# Mutating a nanobody against the translation inhibitor RaiA

RaiA is a bacterial ribosome-associated translation inhibitor. The binder designed against it here was a nanobody, a single antibody domain of 124 residues.

Target sequence: MKVTLTTRHFEPTQALKERIDKKLGRLDKFGRIDHLEIILELDGRIRKAELIAKLRHEVLTAKGEDHNIYNAFLIAYRKLEHQLRNYEERITSHHK

Starting nanobody sequence: QVQLQESGGGLVQAGGSLRLSCTVSGRTSSIKLMGWFRQAAGKGREFVAAMLSISGWPYHTDSVKGRFTISKDSAKNTMYLQMNSLKPEDTAVYYCAHGSSYSYSEFYDSVVNWGQGTQVTVSS

Predicted structure:
Amino acid sequence: MKVTLTTRHFEPTQALKERIDKKLGRLDKFGRIDHLEIILELDGRIRKAELIAKLRHEVLTAKGEDHNIYNAFLIAYRKLEHQLRNYEERITSHHK
Amino acid sequence: QVQLQESGGGLVQAGGSLRLSCTVSGRTSSIKLMGWFRQAAGKGREFVAAMLSISGWPYHTDSVKGRFTISKDSAKNTMYLQMNSLKPEDTAVYYCAHGSSYSYSEFYDSVVNWGQGTQVTVSS
Repeated sequence: MKVTLTTRHFEPTQALKERIDKKLGRLDKFGRIDHLEIILELDGRIRKAELIAKLRHEVLTAKGEDHNIYNAFLIAYRKLEHQLRNYEERITSHHK
Repeated sequence: QVQLQESGGGLVQAGGSLRLSCTVSGRTSSIKLMGWFRQAAGKGREFVAAMLSISGWPYHTDSVKGRFTISKDSAKNTMYLQMNSLKPEDTAVYYCAHGSSYSYSEFYDSVVNWGQGTQVTVSS
């Protein structure tokens, strides 16, 4: 999995990067993401996160907002996990 | 078991450039940090640069910041150290290493495996 980070209007702390990378391990084990783009932004008092996961035949996106940047990331992360689970169910159909 | 294989060391004139490579093989799922240390003659190993294993986000020690760049190619399971504007003081054996902690401040104490080392010699 290739990972790109874009930050706007702030410099992420090393602690934030470490916490995010720890969470990325579960996505990397999923094995179907070719490229993950992470966009973190301060917009006034709101912290925004967007995750863009490029799969072989599909692009999944998820967004999160919070007053805390890591929580914004977690909101987007959980939405992306849900979309990945649904994707996996579609491609491993049990209709037989 | 993780195995590390360094290459790219050599002799270079001051002001020159060199790129070190570290190929990673084996069970890589436990790797949290990857990085480079160096050891000058008669000294202990000192930290040079590291990156988080999944994202590749880098950290460089102050003495090499702006001159050295750590990076990875995940398709090749290879970590690089691009060394520019080399000085005689950069002369050392360079080691790649991996660690079991996500914390850069704990990296030295969390090293699980070292590479064999590759000599970098910078002549004036």

The site on RaiA lay along a helical stretch and the neighbouring strands. The helical part carried the charged K17, E18, D21, K22, D28 and K29, along with Q14, I20, L24 and G25. The strands supplied the nonpolar V3 and L5, with M1 in a nearby loop. Residues are numbered sequentially along each chain, without an antibody numbering scheme.

All structures and binding effects described here were inferred by computation, and none was observed in an experiment.

The starting nanobody met this site through L52, I54, S55 and W57 in its CDR2 loop and Y102 and Y104 in CDR3. Each candidate was made by mutating the best design so far, the incumbent, and was then compared with it.

## Y102N

In CDR3, Y102 rested against the target's K22. Replacing it with asparagine was predicted to strengthen binding, and the candidate became the incumbent.

N102 only grazed RaiA's E18 and K22. Elsewhere, the nanobody's Y59 came to lie against target Q14, while its I54 lost touch with target D21 and G25. A small polar residue may have suited this charged surface better than an aromatic ring, although the contacts gave no clear explanation.

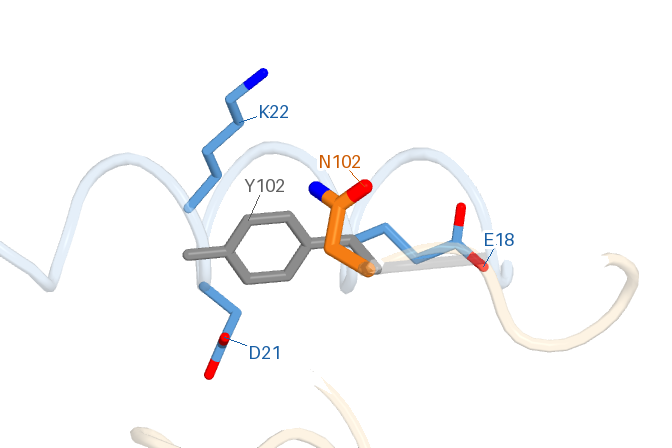
The Y102N mutation, with the old side chain in gray, the new one in orange and target residues E18, D21 and K22 in blue. Throughout, dashed lines are the polar contacts of just the one model drawn; the text goes by what most predictions agree on, which may be fewer bonds.

## P58W

The CDR2 residue P58 made only glancing contact with the target's K17. With tryptophan in its place, the candidate was a poorer predicted binder and was set aside.

W58 found no lasting partner on RaiA. The loop may have given up the rigidity of proline without gaining anything from the large ring.

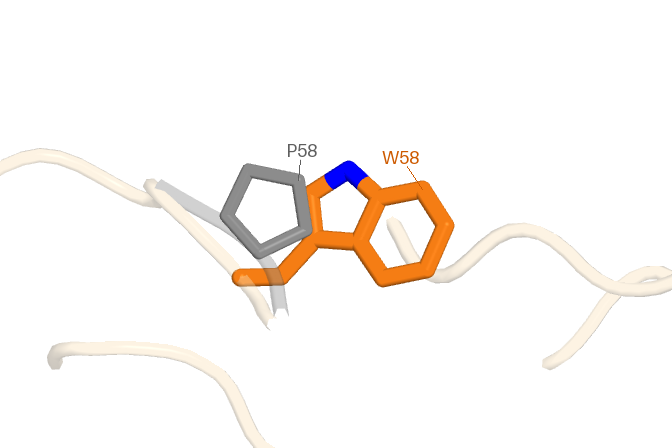
Close-up of P58W, with no target residue near enough to be drawn.

## S55Y/Y104L

S55, in CDR2, touched target V3 and hydrogen-bonded to target D21 through both side chain and backbone. Y104, in CDR3, lay against target Q14 and E18, with a backbone hydrogen bond to the latter. When they became tyrosine and leucine, predicted binding was greatly reduced, and the incumbent stayed.

The candidate could not be placed reliably on RaiA. Tyrosine probably could not position its hydroxyl where serine had, but the two mutations could not be judged separately.

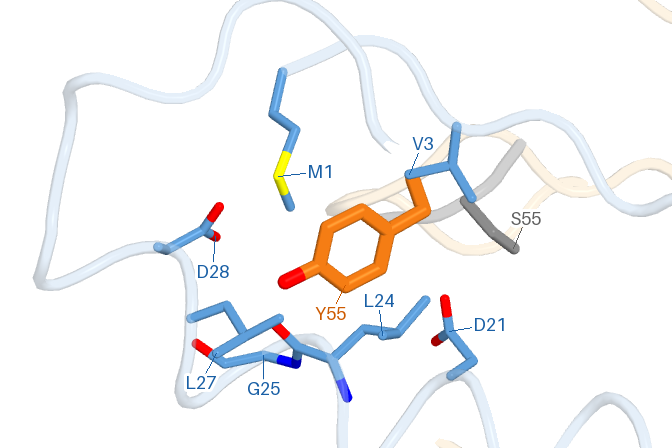
The S55Y mutation among target residues including V3, D21, L24 and D28.

## S55R

Arginine was next substituted for S55 alone, the nanobody residue that touched RaiA's V3 and bonded to its D21. This was predicted to weaken binding severely, and the mutation was dropped.

No dependable bound arrangement emerged. Arginine often pairs with aspartate, but a salt bridge needs suitable geometry as well as opposite charges. The long side chain was probably unable to fit where serine had approached D21 so closely.

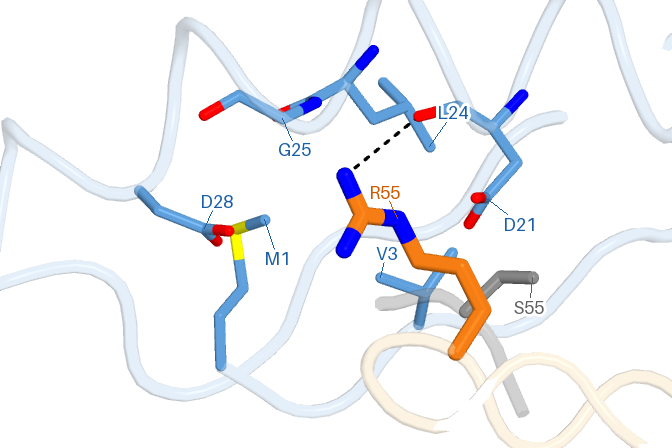
The S55R mutation with target M1, V3, D21, L24, G25 and D28.

## S55W/W57R

This candidate put tryptophan in place of S55, the partner of target V3 and D21, and arginine in place of W57, whose ring lay against target L5, K17, I20 and I38. It was a much poorer predicted binder and was not kept.

Its position on RaiA was uncertain. Moving the aromatic ring along CDR2 removed the serine hydroxyl and also put a charge at a largely nonpolar patch. Either change could have been responsible.

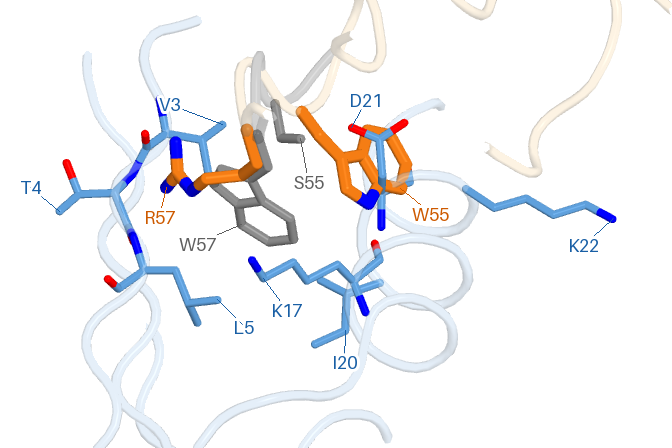
S55W/W57R laid onto the earlier design's pose, near target V3, L5, K17, I20 and D21.

## L52F

L52, in CDR2, sat against the target's K17, E18 and D21. Changing it to phenylalanine was predicted to weaken binding, so leucine remained.

F52 touched the same residues, and the nanobody's N102 settled against target K22. However, S55 lost its backbone hydrogen bond to target D21, and Y104 no longer lay against target Q14 and E18. The bulkier ring may have displaced its neighbours on the helix.

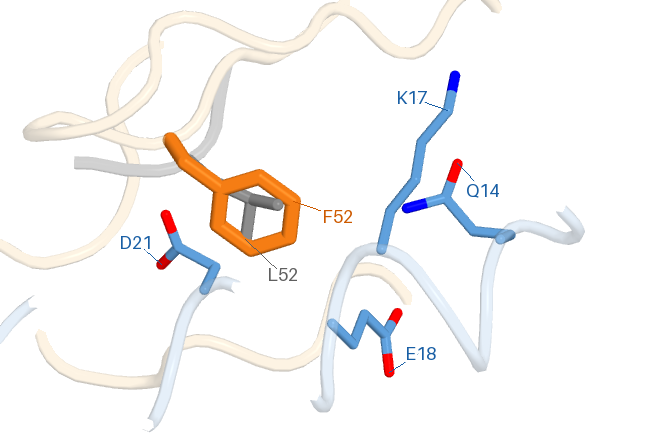
The L52F mutation beside target Q14, K17, E18 and D21.

## L52V/P58W

Here L52, against target K17, E18 and D21, was shortened to valine, while P58, which brushed target K17, became tryptophan. Predicted binding was improved, and both mutations passed into the new incumbent.

V52 touched only D21 on RaiA, and W58 skimmed Q14 and K17. Around them the contacts shifted: I54 reached target M1, W57 met target D21, and Y59 formed a hydrogen bond to the backbone of target K17. S55 lost its contact with target V3 and its backbone bond to D21, and Y104 lost its backbone bond to target E18.

Since P58W alone had been unfavourable, the smaller valine may have let the loop settle differently. L52V was not tested alone, however, so the gain belonged to the pair.

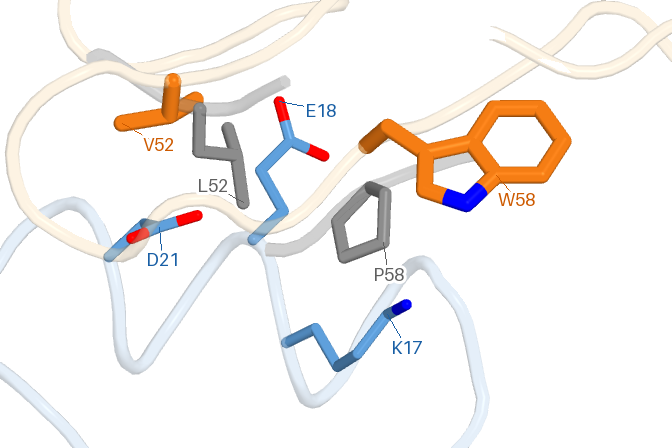
The L52V/P58W mutations with target K17, E18 and D21.

## W57R

The nanobody's W57 now covered RaiA's L5, K17, I20 and D21. Arginine at this position, with no accompanying mutation, greatly reduced predicted binding, and tryptophan was retained.

No reliable complex was obtained. A broad ring can cover leucine, isoleucine and the hydrocarbon stem of lysine together. Arginine probably covered them poorly, while bringing a positive charge close to that of target K17.

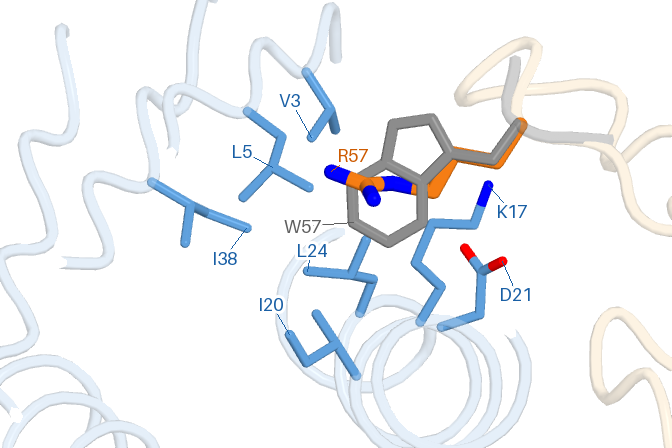
W57R laid onto the earlier design's pose, with target residues including L5, K17, I20, D21 and I38.

## S55R in the L52V/P58W background

In this incumbent, S55 retained just its side-chain hydrogen bond to target D21. The arginine variant was a far poorer predicted binder and was discarded.

As before, the nanobody had no well-defined place on RaiA. The rearranged contacts had apparently made no more room for a long, charged side chain.

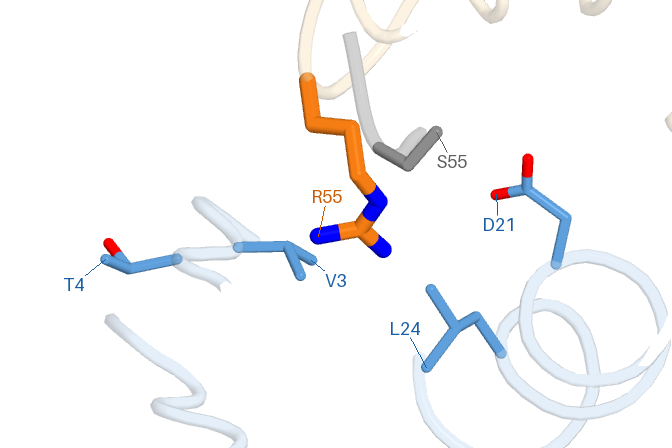
S55R laid onto the earlier design's pose, near target V3, T4, D21 and L24.

## V52Q

V52 of the nanobody rested on the target's D21. Its replacement by glutamine was predicted to weaken binding greatly, and valine stayed.

Q52 still touched D21. S55 regained its backbone bond to that residue, W57 reached target I38, and N102 bonded to the backbone of target E18. Against this, I54 lost target M1 and D28, and W57 lost D21. The added hydrogen bonds evidently did not compensate. Together with L52F, the result suggested that this position suited a compact nonpolar side chain.

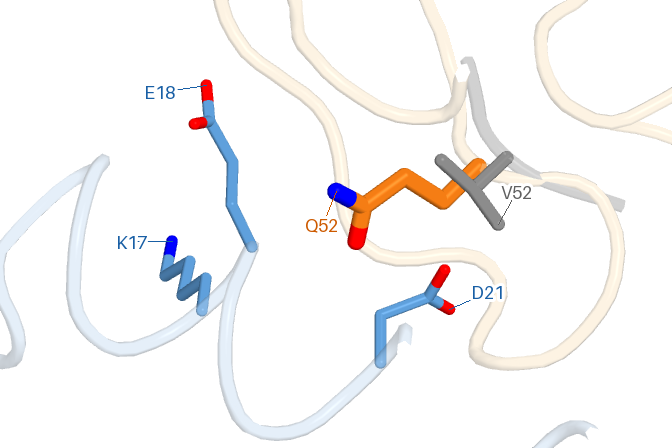
The V52Q mutation facing target K17, E18 and D21.

## I54L

In CDR2, I54 lay against RaiA's M1, L24 and D28. The candidate carrying its isomer, leucine, was a better predicted binder and took over as the incumbent.

L54 kept those contacts and added target V3. W58 also gained a backbone hydrogen bond to target K17, although W57 lost touch with D21. Leucine branches one carbon farther from the backbone than isoleucine, which probably fitted this mostly nonpolar surface better.

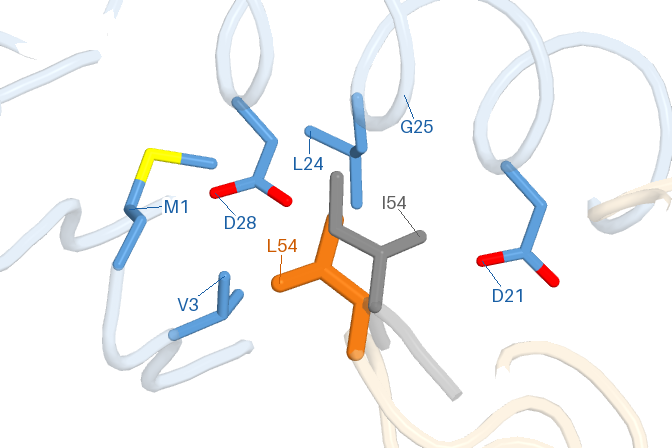
The I54L mutation among target M1, V3, D21, L24, G25 and D28.

## Y104M

The CDR3 residue Y104 leaned on the target's E18. Predicted binding was reduced when it became methionine, and the incumbent was unchanged.

M104 still touched E18, but its neighbours lost contacts. S103 no longer lay against target E18 and K22, and E106 lost its salt bridge to K22. The rigid ring may have supported the loop in a way that flexible methionine could not.

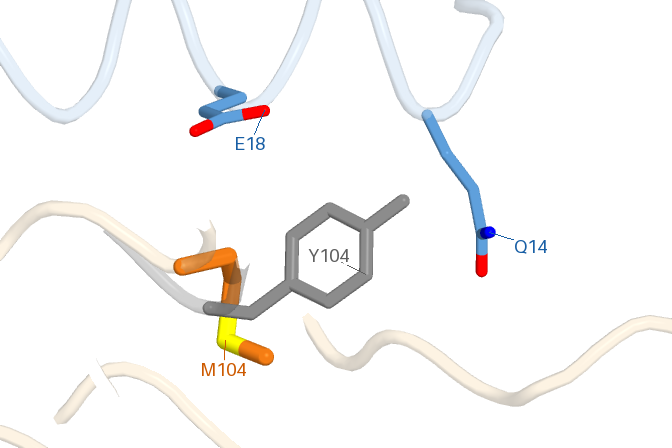
The Y104M mutation next to target Q14 and E18.

## S53A

S53, in CDR2, had no persistent contact with RaiA. With alanine there, predicted binding was essentially unchanged, and the mutation was not carried forward.

A53 was likewise out of contact. The hydroxyl at this position seemed to contribute little to the interface.

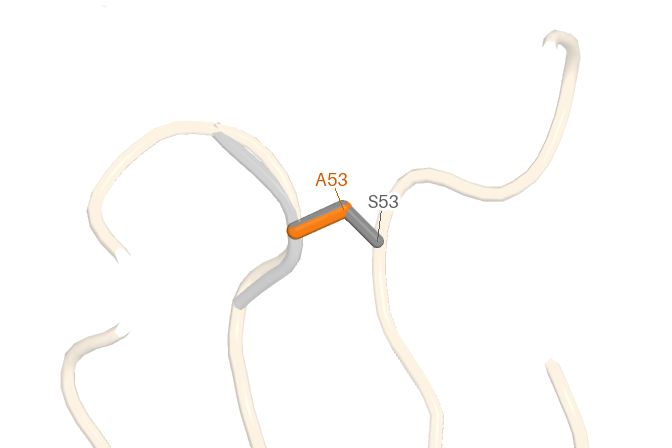
Close-up of S53A, with no target residue within drawing range.

## S55I

Isoleucine replaced S55, the nanobody's hydrogen-bonding partner for target D21. The mutation was predicted to weaken binding sharply and was rejected.

The model gave no trustworthy placement. Although the target's nonpolar V3 and L24 were nearby, isoleucine added branched bulk and had no side-chain donor to offer the aspartate.

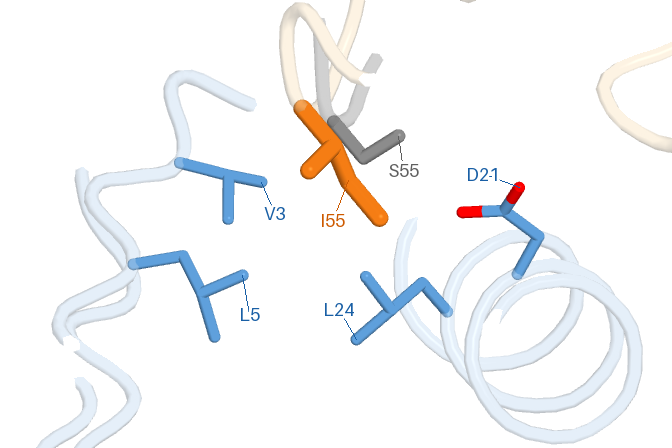
The S55I mutation with target V3, L5, D21 and L24.

## S55M

Methionine, which is unbranched and flexible, was also substituted for the serine that bonded to target D21. This candidate was a much poorer predicted binder, so S55 remained.

Its bound orientation was again unresolved, suggesting that branching was not the main difficulty. Every replacement at nanobody position 55 had both added bulk and removed the short reach of the serine hydroxyl, so those two costs could not be separated.

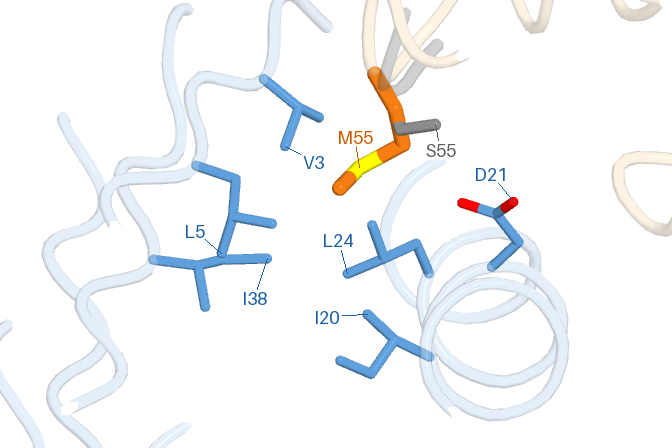
The S55M mutation among target V3, L5, I20, D21, L24 and I38.

## Y59S

Y59, in CDR2, lay along RaiA's Q14, K17 and E18, and hydrogen-bonded to D21 and to the backbone of K17 and E18. Shortening it to serine greatly reduced predicted binding, and tyrosine was kept.

S59 made only a hydrogen bond to target Q14, and a new bond from Y104 to target D21 did not make up the loss. Serine preserved a hydroxyl, but probably needed the ring to cover the helix and carry that group to its partners.

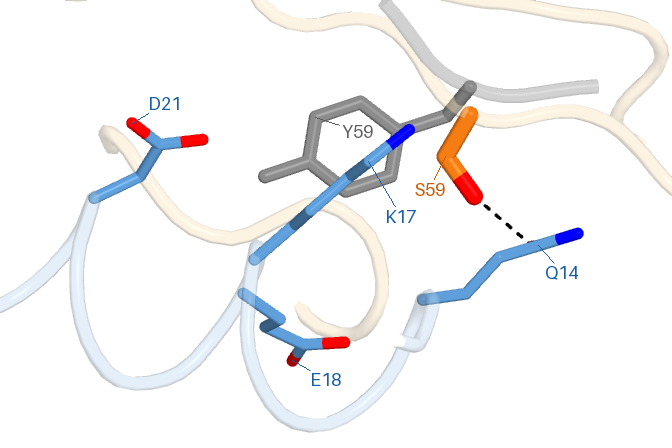
The Y59S mutation beside target Q14, K17, E18 and D21.

## The resulting design

The best design carried L52V/I54L/P58W/Y102N. It was a far better predicted binder than the starting nanobody, and its interface was modelled with confidence.

Final nanobody sequence: QVQLQESGGGLVQAGGSLRLSCTVSGRTSSIKLMGWFRQAAGKGREFVAAMVSLSGWWYHTDSVKGRFTISKDSAKNTMYLQMNSLKPEDTAVYYCAHGSSNSYSEFYDSVVNWGQGTQVTVSS

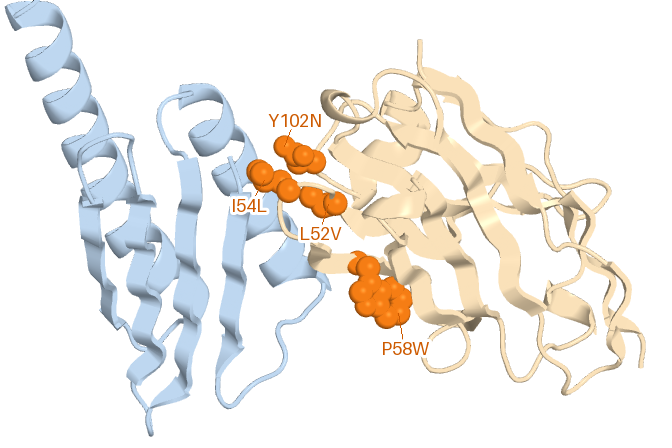
The whole final complex, with RaiA in pale blue, the nanobody in pale orange and the side chains that differ from the start as orange spheres.

## What the predictions favoured against RaiA

CDR2 carried most of the interface. The predictions favoured serine at nanobody position 55, bonding to target D21, and aromatic residues at 57 and 59. W57 covered target L5, K17 and I20, while Y59 combined packing with hydrogen bonds along the helix. Leucine suited position 54, against target M1, V3, L24 and D28. A compact valine suited position 52 when accompanied by W58, which bonded to target K17 through its backbone.

CDR3 supplied a polar edge, with S103 and S105 bonding to target E18 and E106 pairing with target K22. Tyrosine was preferred to methionine at 104, and asparagine to tyrosine at 102. The framework residue H60 added a backbone bond to target Q14. In CDR1, K32 remained close to the like charge of target K29, a possible repulsion that went untested.

The predictions argued against larger residues at nanobody position 55, arginine at 57, serine at 59, and phenylalanine or glutamine at 52. On this charged helix and its nonpolar flank, they favoured close steric fit and well-placed hydrogen bonds over added bulk or positive charge.